# Fitting a nanobody to the helices and loops of an IS200-like domain

A surface that mixes charged, polar and greasy side chains poses an awkward chemical problem. A binder has to cover the hydrocarbon while replacing the hydrogen bonds that nearby polar groups give up when water leaves. The site here, on a bacterial transposase IS200-like domain-containing protein, was such a mixture, spread over helices and loops.

The target sequence: MNCDAPFSEPGRKNPSSGAHIQLGRPNFFLLTVNTEHREPWLADTTVQQLLHQTWQETIAWLVGDYLIMPDHLHLFCAPRDLAFTIEQWITYWKREFGRNHGRAEWRFQSRGWHHRLREDKDYSDKWLYVQENPLRKNLVTRIEDWPYKGRVHDIRW

The starting binder, a 120-residue nanobody: QVQLQESGGGLVQAGGSLRLSCAASGSSISTNRVGWYRQAPGKQRELVAAILSSGLTNYANSVKGRFTISRDNAANTVYLQMNSLKPEDTAVYYCNVRVRRGLLETEDYWGQGTQVTVSS

Backbone model:
Amino acid sequence: MNCDAPFSEPGRKNPSSGAHIQLGRPNFFLLTVNTEHREPWLADTTVQQLLHQTWQETIAWLVGDYLIMPDHLHLFCAPRDLAFTIEQWITYWKREFGRNHGRAEWRFQSRGWHHRLREDKDYSDKWLYVQENPLRKNLVTRIEDWPYKGRVHDIRW
Amino acid sequence: QVQLQESGGGLVQAGGSLRLSCAASGSSISTNRVGWYRQAPGKQRELVAAILSSGLTNYANSVKGRFTISRDNAANTVYLQMNSLKPEDTAVYYCNVRVRRGLLETEDYWGQGTQVTVSS
Repeated sequence: MNCDAPFSEPGRKNPSSGAHIQLGRPNFFLLTVNTEHREPWLADTTVQQLLHQTWQETIAWLVGDYLIMPDHLHLFCAPRDLAFTIEQWITYWKREFGRNHGRAEWRFQSRGWHHRLREDKDYSDKWLYVQENPLRKNLVTRIEDWPYKGRVHDIRW
Repeated sequence: QVQLQESGGGLVQAGGSLRLSCAASGSSISTNRVGWYRQAPGKQRELVAAILSSGLTNYANSVKGRFTISRDNAANTVYLQMNSLKPEDTAVYYCNVRVRRGLLETEDYWGQGTQVTVSS
């Protein structure tokens, strides 16, 4: 659900990461990216390390919290420089990730799903929902047992 | 602006070892992604090993456990230690440095290559 209504939260400080703020509010997006043909190669320590490093370096947009499932991933992000669209940034980091691993079979679908979040509570609610994904798929019995998650930048206030 | 000079290639028997070196000038390698690629005749250039700016290393499956990439930041030099060499490792080996030029822009620099030939 996309909601474009901006809100002002008096007293909030800008994120230290340099993420762009629109009208005194965070400008967060939730991105979902799927593997080509839903092949289950993502839930792997090497893949996570390479993705994390790629996101640390591809900073036209800043990745916050992320969770990696076997055949898709979710990440929260915010623009750092409004000259670059989320689509340009997604294309760029997928390419850089590919150049970092060199594995022909580690391919993403060409597009992703993204939604702009309405407010900071939406981030928290959706992050909890995302973290429960391994539970819903019977991969673990507790949220804290899923290892393929992390945070790249502190984009929350 | 960045120049790369590979050395250390040659002819070696299967099971042998070689150490490739790549001396860089014009930019520091300490903050850049560096890598070794190889190209056999009639094939596309493929990644062999890389060091990301964080120090994270990555290897092609075909060389994992046999090859080790490293760098010496003071010497501005990247190394590839190749052990347990196989005839299938025969190729021209290229050094690569990736330099960031903008938020969505990188530039790759390549060496001239050094031939590695592994005889059976």

Residues are numbered sequentially along each chain, not by an antibody scheme. All structures and changes in binding were computed, and none was checked by measurement. Each candidate was built on the best design so far, called the working design, and compared with it.

## L52R

L52R was predicted to make the nanobody bind far worse. In CDR2, Leu52 had rested against the target's Gln53 and Asn100, whereas the arginine candidate had no reliable binding pose. A long, flexible, charged side chain probably made a poor cover for these neutral amides.

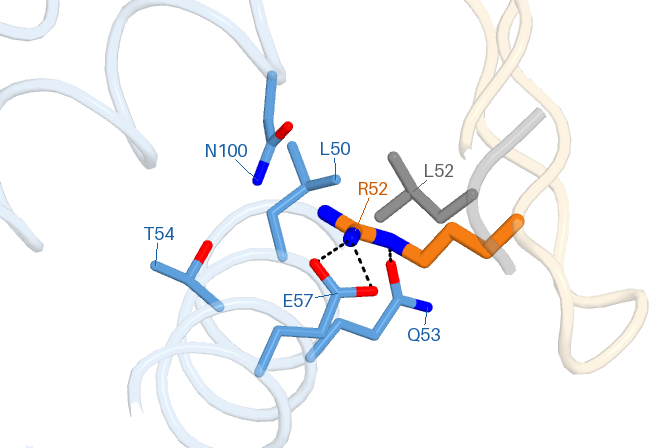
L52R beside target Gln53, Glu57 and Asn100, with the old side chain gray, the new one orange and target residues blue. Throughout, dashed lines are the polar contacts of just the one model drawn; a bond that most other predictions lack is treated as absent in the text.

## L104Y

With L104Y, the modelled association deteriorated sharply. Leu104, in CDR3, had nestled among the target's Ala60, Phe84, Gln88 and Tyr92. The tyrosine candidate could not be placed with confidence, perhaps because a rigid ring and its hydroxyl needed more room than this largely hydrophobic patch offered.

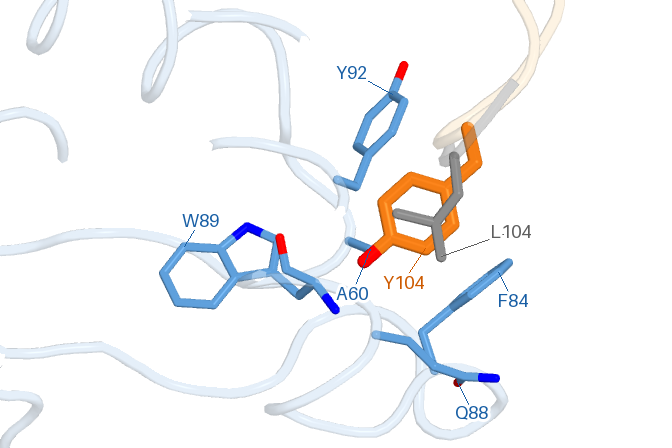
L104Y with target Ala60, Phe84, Gln88 and Tyr92.

## R100Y and L104K

If tested, R100Y with L104K would be expected to fall far behind the working design. The binder's Arg100, in CDR3, had lain against target Glu57 and hydrogen-bonded to its backbone. The pair removed that arginine and put a charge in place of the greasy Leu104. Either could have accounted for the uncertain pose.

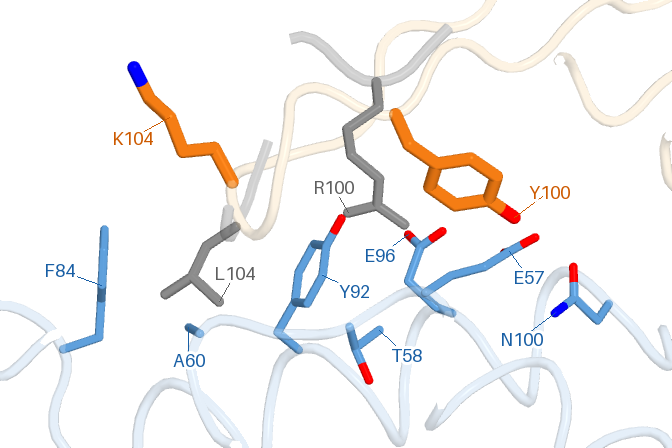
R100Y and L104K laid onto the earlier design's pose, near target Glu57, Ala60, Phe84 and Tyr92.

## L52H

Once L52H was in place, the binder was predicted to bind more tightly. Histidine kept leucine's contacts with target Gln53 and Asn100 and added a hydrogen bond to Glu57. Its compact, flat ring may have suited the amide faces better than either leucine or arginine.

Elsewhere, the binder's Leu56 gained contact with target Gln53, while its Ser53 and Asn61 lost hydrogen bonds to target Glu57 and Arg103, respectively. This candidate became the working design.

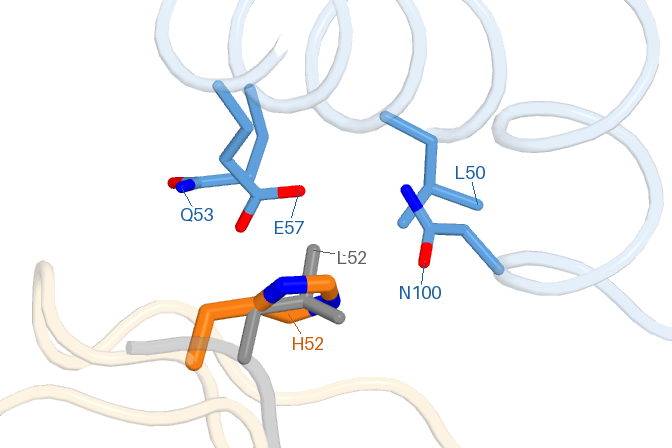
L52H with target Leu50, Gln53, Glu57 and Asn100.

## R98D and E105D

Predicted affinity after R98D and E105D stood far below that of the working design, and no dependable pose emerged. In CDR3, Arg98 had formed a salt bridge with target Glu96, hydrogen-bonded to Asn100 and leaned on Arg99 despite their like charges. The binder's Glu105 had only grazed target Tyr92. A short, negative aspartate near Glu96 was the likelier culprit, though the pair could not establish that.

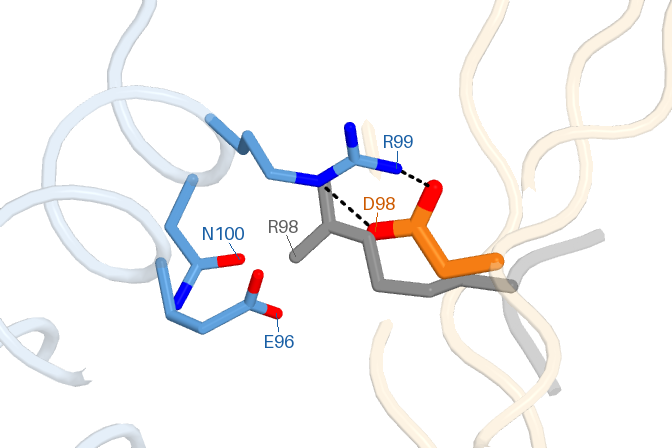
R98D with target Glu96, Arg99 and Asn100.

## L103Y and L104D

Following L103Y and L104D, computed binding was greatly reduced. The binder's Leu103 had fitted against target Ile59, Ala60, Asp81 and Phe84, sharing a patch with Leu104. The candidate had no clear placement. Extra bulk at one position and a hard-to-bury carboxylate at the other were both plausible causes.

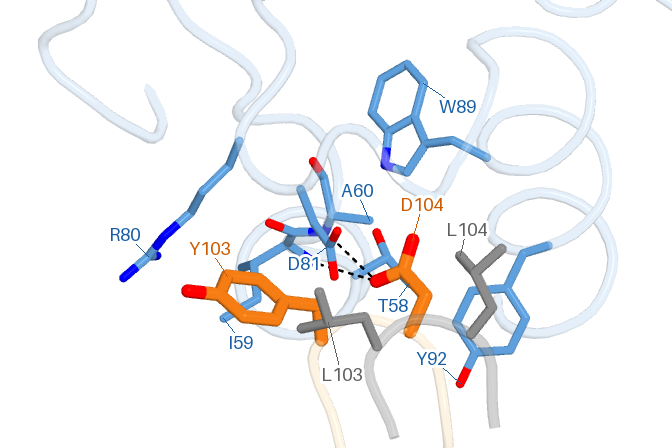
L103Y and L104D near target Ile59, Ala60, Asp81 and Tyr92.

## R100I and E105R

Together, R100I and E105R made the predicted binding far worse. Isoleucine could not supply arginine's hydrogen bond to the backbone of target Glu57, and it scarcely reached that residue. Arg105 brushed target Tyr92 as lightly as glutamate had. The lost bond may have mattered, but so may the charge reversal at 105.

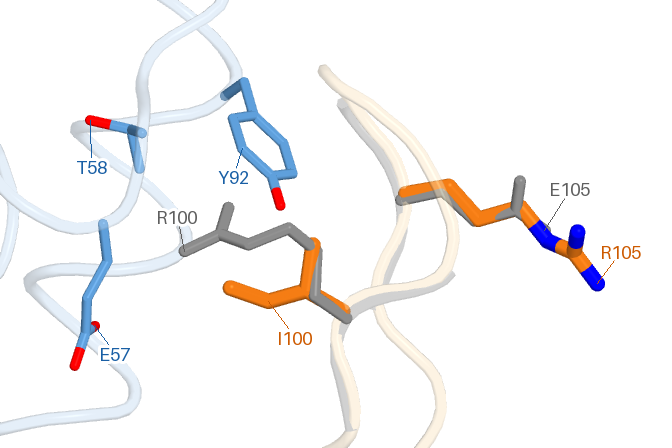
R100I and E105R with target Glu57, Thr58 and Tyr92.

## L104F and E105D

With L104F and E105D, association seemed to deteriorate steeply in the model, leaving the pose unresolved. Phenylalanine preserved hydrophobicity where Leu104 had met target Phe84 and Tyr92, so its size or shape may have been the obstacle. Shortening the peripheral Glu105 could also have contributed.

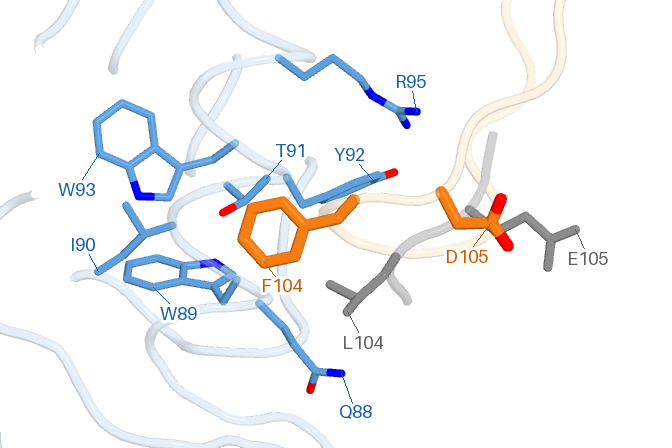
L104F and E105D laid onto the earlier design's pose, near target Gln88, Trp89 and Tyr92.

## L103N

In a test, L103N would be expected to trail the working design by a wide margin. Asparagine is close to leucine in size, but it offered a polar amide where hydrocarbon had met target Ile59, Ala60 and Phe84. No trustworthy pose resulted, suggesting that this spot needed a nonpolar surface.

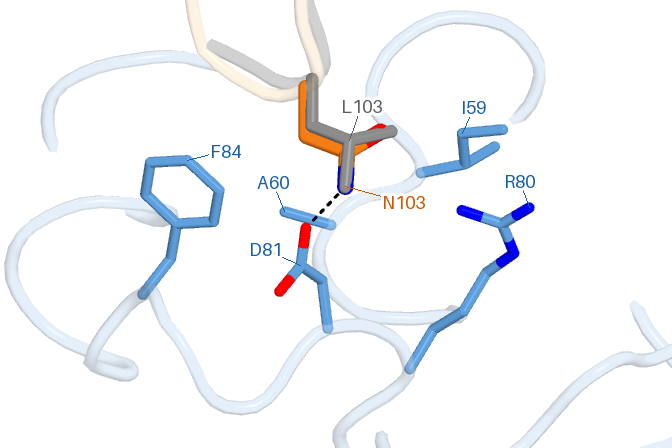
L103N with target Ile59, Ala60, Asp81 and Phe84.

## L103I

Once it carried L103I, the binder was modelled as binding much more loosely, again without a settled pose. Isoleucine has leucine's atoms but branches nearer the backbone. That may have spoiled the fit against target Ile59 and Phe84 or altered the CDR3 loop, so hydrophobicity alone was apparently insufficient.

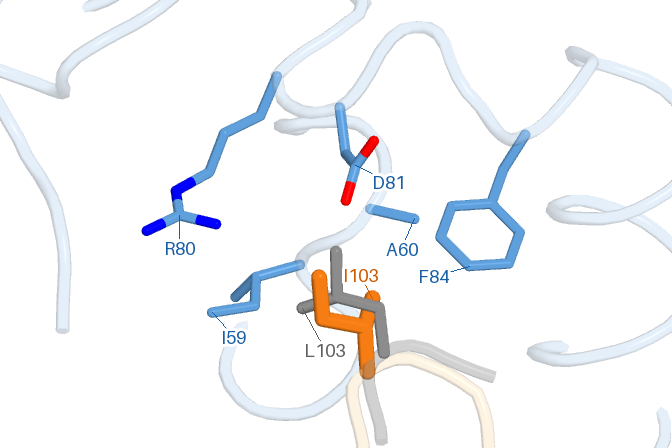
L103I with target Ile59, Ala60, Asp81 and Phe84.

## L104Y alongside His52

Computed affinity after L104Y, this time in the His52 background, stood far below that of the working design. Leucine's packing against target Ala60, Phe84, Gln88 and Tyr92 again gave way to an uncertain pose. The CDR2 change had evidently not made tyrosine tolerable here.

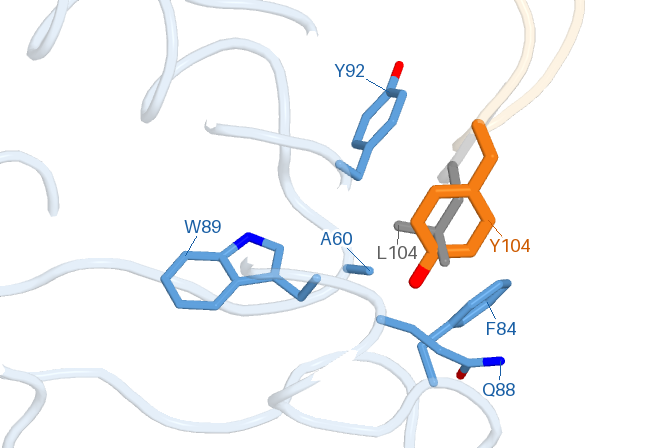
L104Y with target Ala60, Phe84, Gln88, Trp89 and Tyr92.

## R33K

Following R33K, predicted binding dropped steeply. Arg33, in CDR1, had hydrogen-bonded to target Asn100 and the backbone of Arg99. Lysine kept the charge, yet the candidate could not be reliably positioned. Its single amino group probably could not bridge those partners as arginine's broad guanidinium had.

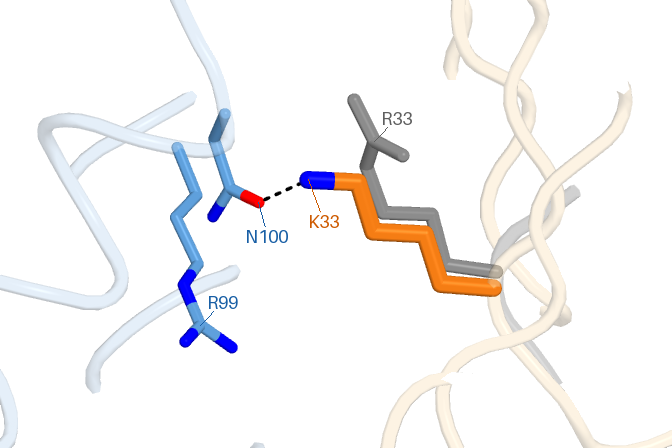
R33K with target Arg99 and Asn100.

## N58Y and E105L

N58Y and E105L together were predicted to make the nanobody bind better. In CDR2, Asn58 had touched target Leu50 and hydrogen-bonded to the backbone of Asn100. Tyrosine spread across Thr46, Leu50 and His101 and bonded to the backbone of Gly102 instead. Leu105, like glutamate before it, made only glancing contact with target Tyr92.

The binder's Arg100 also gained a hydrogen bond to Tyr92, and its framework Leu47 picked up contact with His101. Tyrosine's wider footprint was an appealing explanation, but neither substitution was tried alone. Both were carried into the working design.

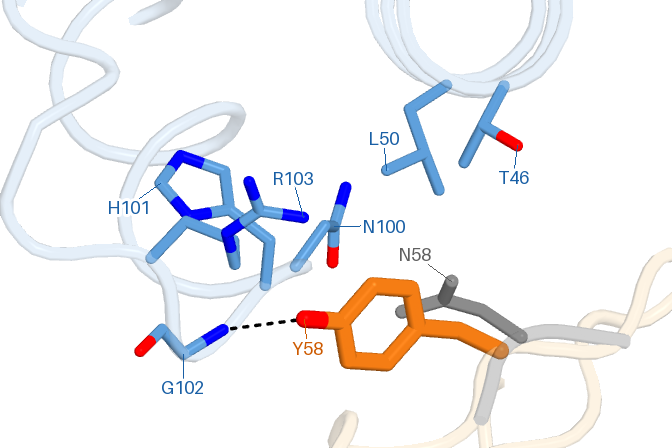
N58Y with target Thr46, Leu50, His101 and Gly102.

## R98K

With R98K, the modelled association weakened. Lysine retained the salt bridge to target Glu96, the packing on Arg99 and the hydrogen bond to Asn100, but lost arginine's bond to the Arg99 backbone. The binder's Arg100 also let go of target Tyr92, while its Thr106 switched hydrogen-bond partners from Arg99 to Tyr92. Charge seemed to do only part of arginine's job.

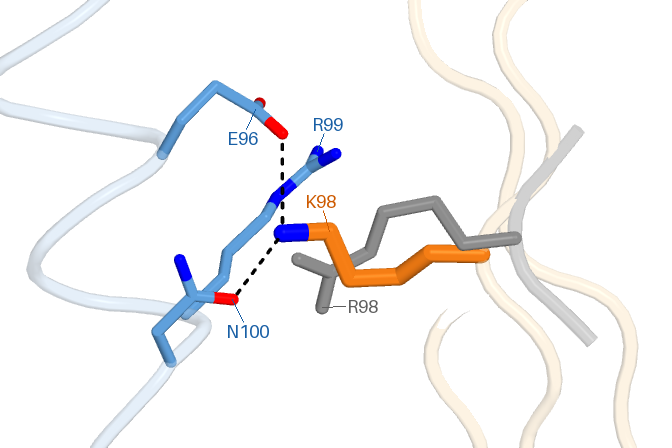
R98K with target Glu96, Arg99 and Asn100.

## Y58K

Put to the test, Y58K would be expected to finish far behind the working design. Tyrosine had covered target Thr46, Leu50 and His101 while bonding to the Gly102 backbone; lysine yielded no convincing pose. Unlike asparagine or tyrosine, it brought a positive charge, possibly unwelcome beside Leu50 and near the target's Arg103.

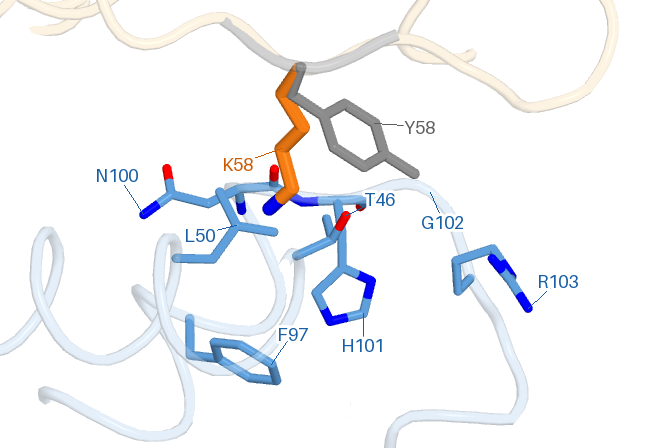
Y58K laid onto the earlier design's pose, near target Thr46, Leu50, His101 and Arg103.

## H52F

Once H52F was made, the binder was computed to hold the target more tightly. By this stage His52 touched target Gln53 and Asn100 but no longer bonded to Glu57. Phenylalanine kept both contacts and reached Leu50 too, although the binder's Arg98 lost its salt bridge to Glu96. A flat ring, more than a hydrogen bond, appeared to be what position 52 needed. The substitution was kept.

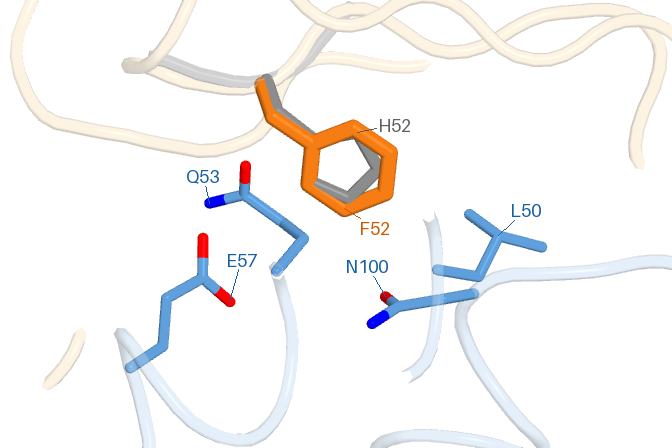
H52F with target Leu50, Gln53, Glu57 and Asn100.

## The best design and what this target wants

The best design carried L52F, N58Y and E105L. It had a confidently modelled interface and was predicted to bind far better than the starting nanobody.

Its sequence: QVQLQESGGGLVQAGGSLRLSCAASGSSISTNRVGWYRQAPGKQRELVAAIFSSGLTYYANSVKGRFTISRDNAANTVYLQMNSLKPEDTAVYYCNVRVRRGLLLTEDYWGQGTQVTVSS

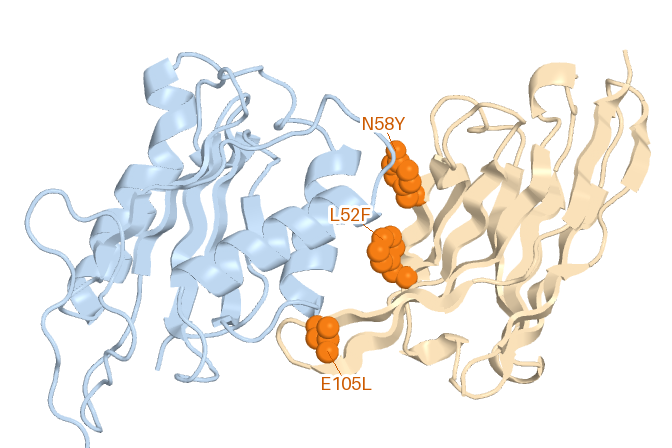
The whole final complex, with the target pale blue, the binder pale orange and the side chains that differ from the start as orange spheres.

In CDR2, the predictions favored aromatic rings around the target's Leu50: phenylalanine at 52, also covering Gln53 and Asn100, and tyrosine at 58, reaching His101 and the Gly102 backbone. Tyr58 arrived together with the peripheral Leu105, so their shares of the gain remained unknown.

In CDR3, the predictions favored leucine at both 103 and 104, against the patch around target Ala60 and Phe84. They also favored arginine at binder positions 33 and 98, hydrogen-bonding to target Asn100 and the Arg99 backbone. The binder's Arg100, facing Glu57, looked worth keeping, though it was only ever replaced as part of a pair.

The computed outcomes argued against long, positive side chains at 52 and 58, against trading Arg33 or Arg98 for lysine, and against changing the size, polarity or even the branching of the paired CDR3 leucines.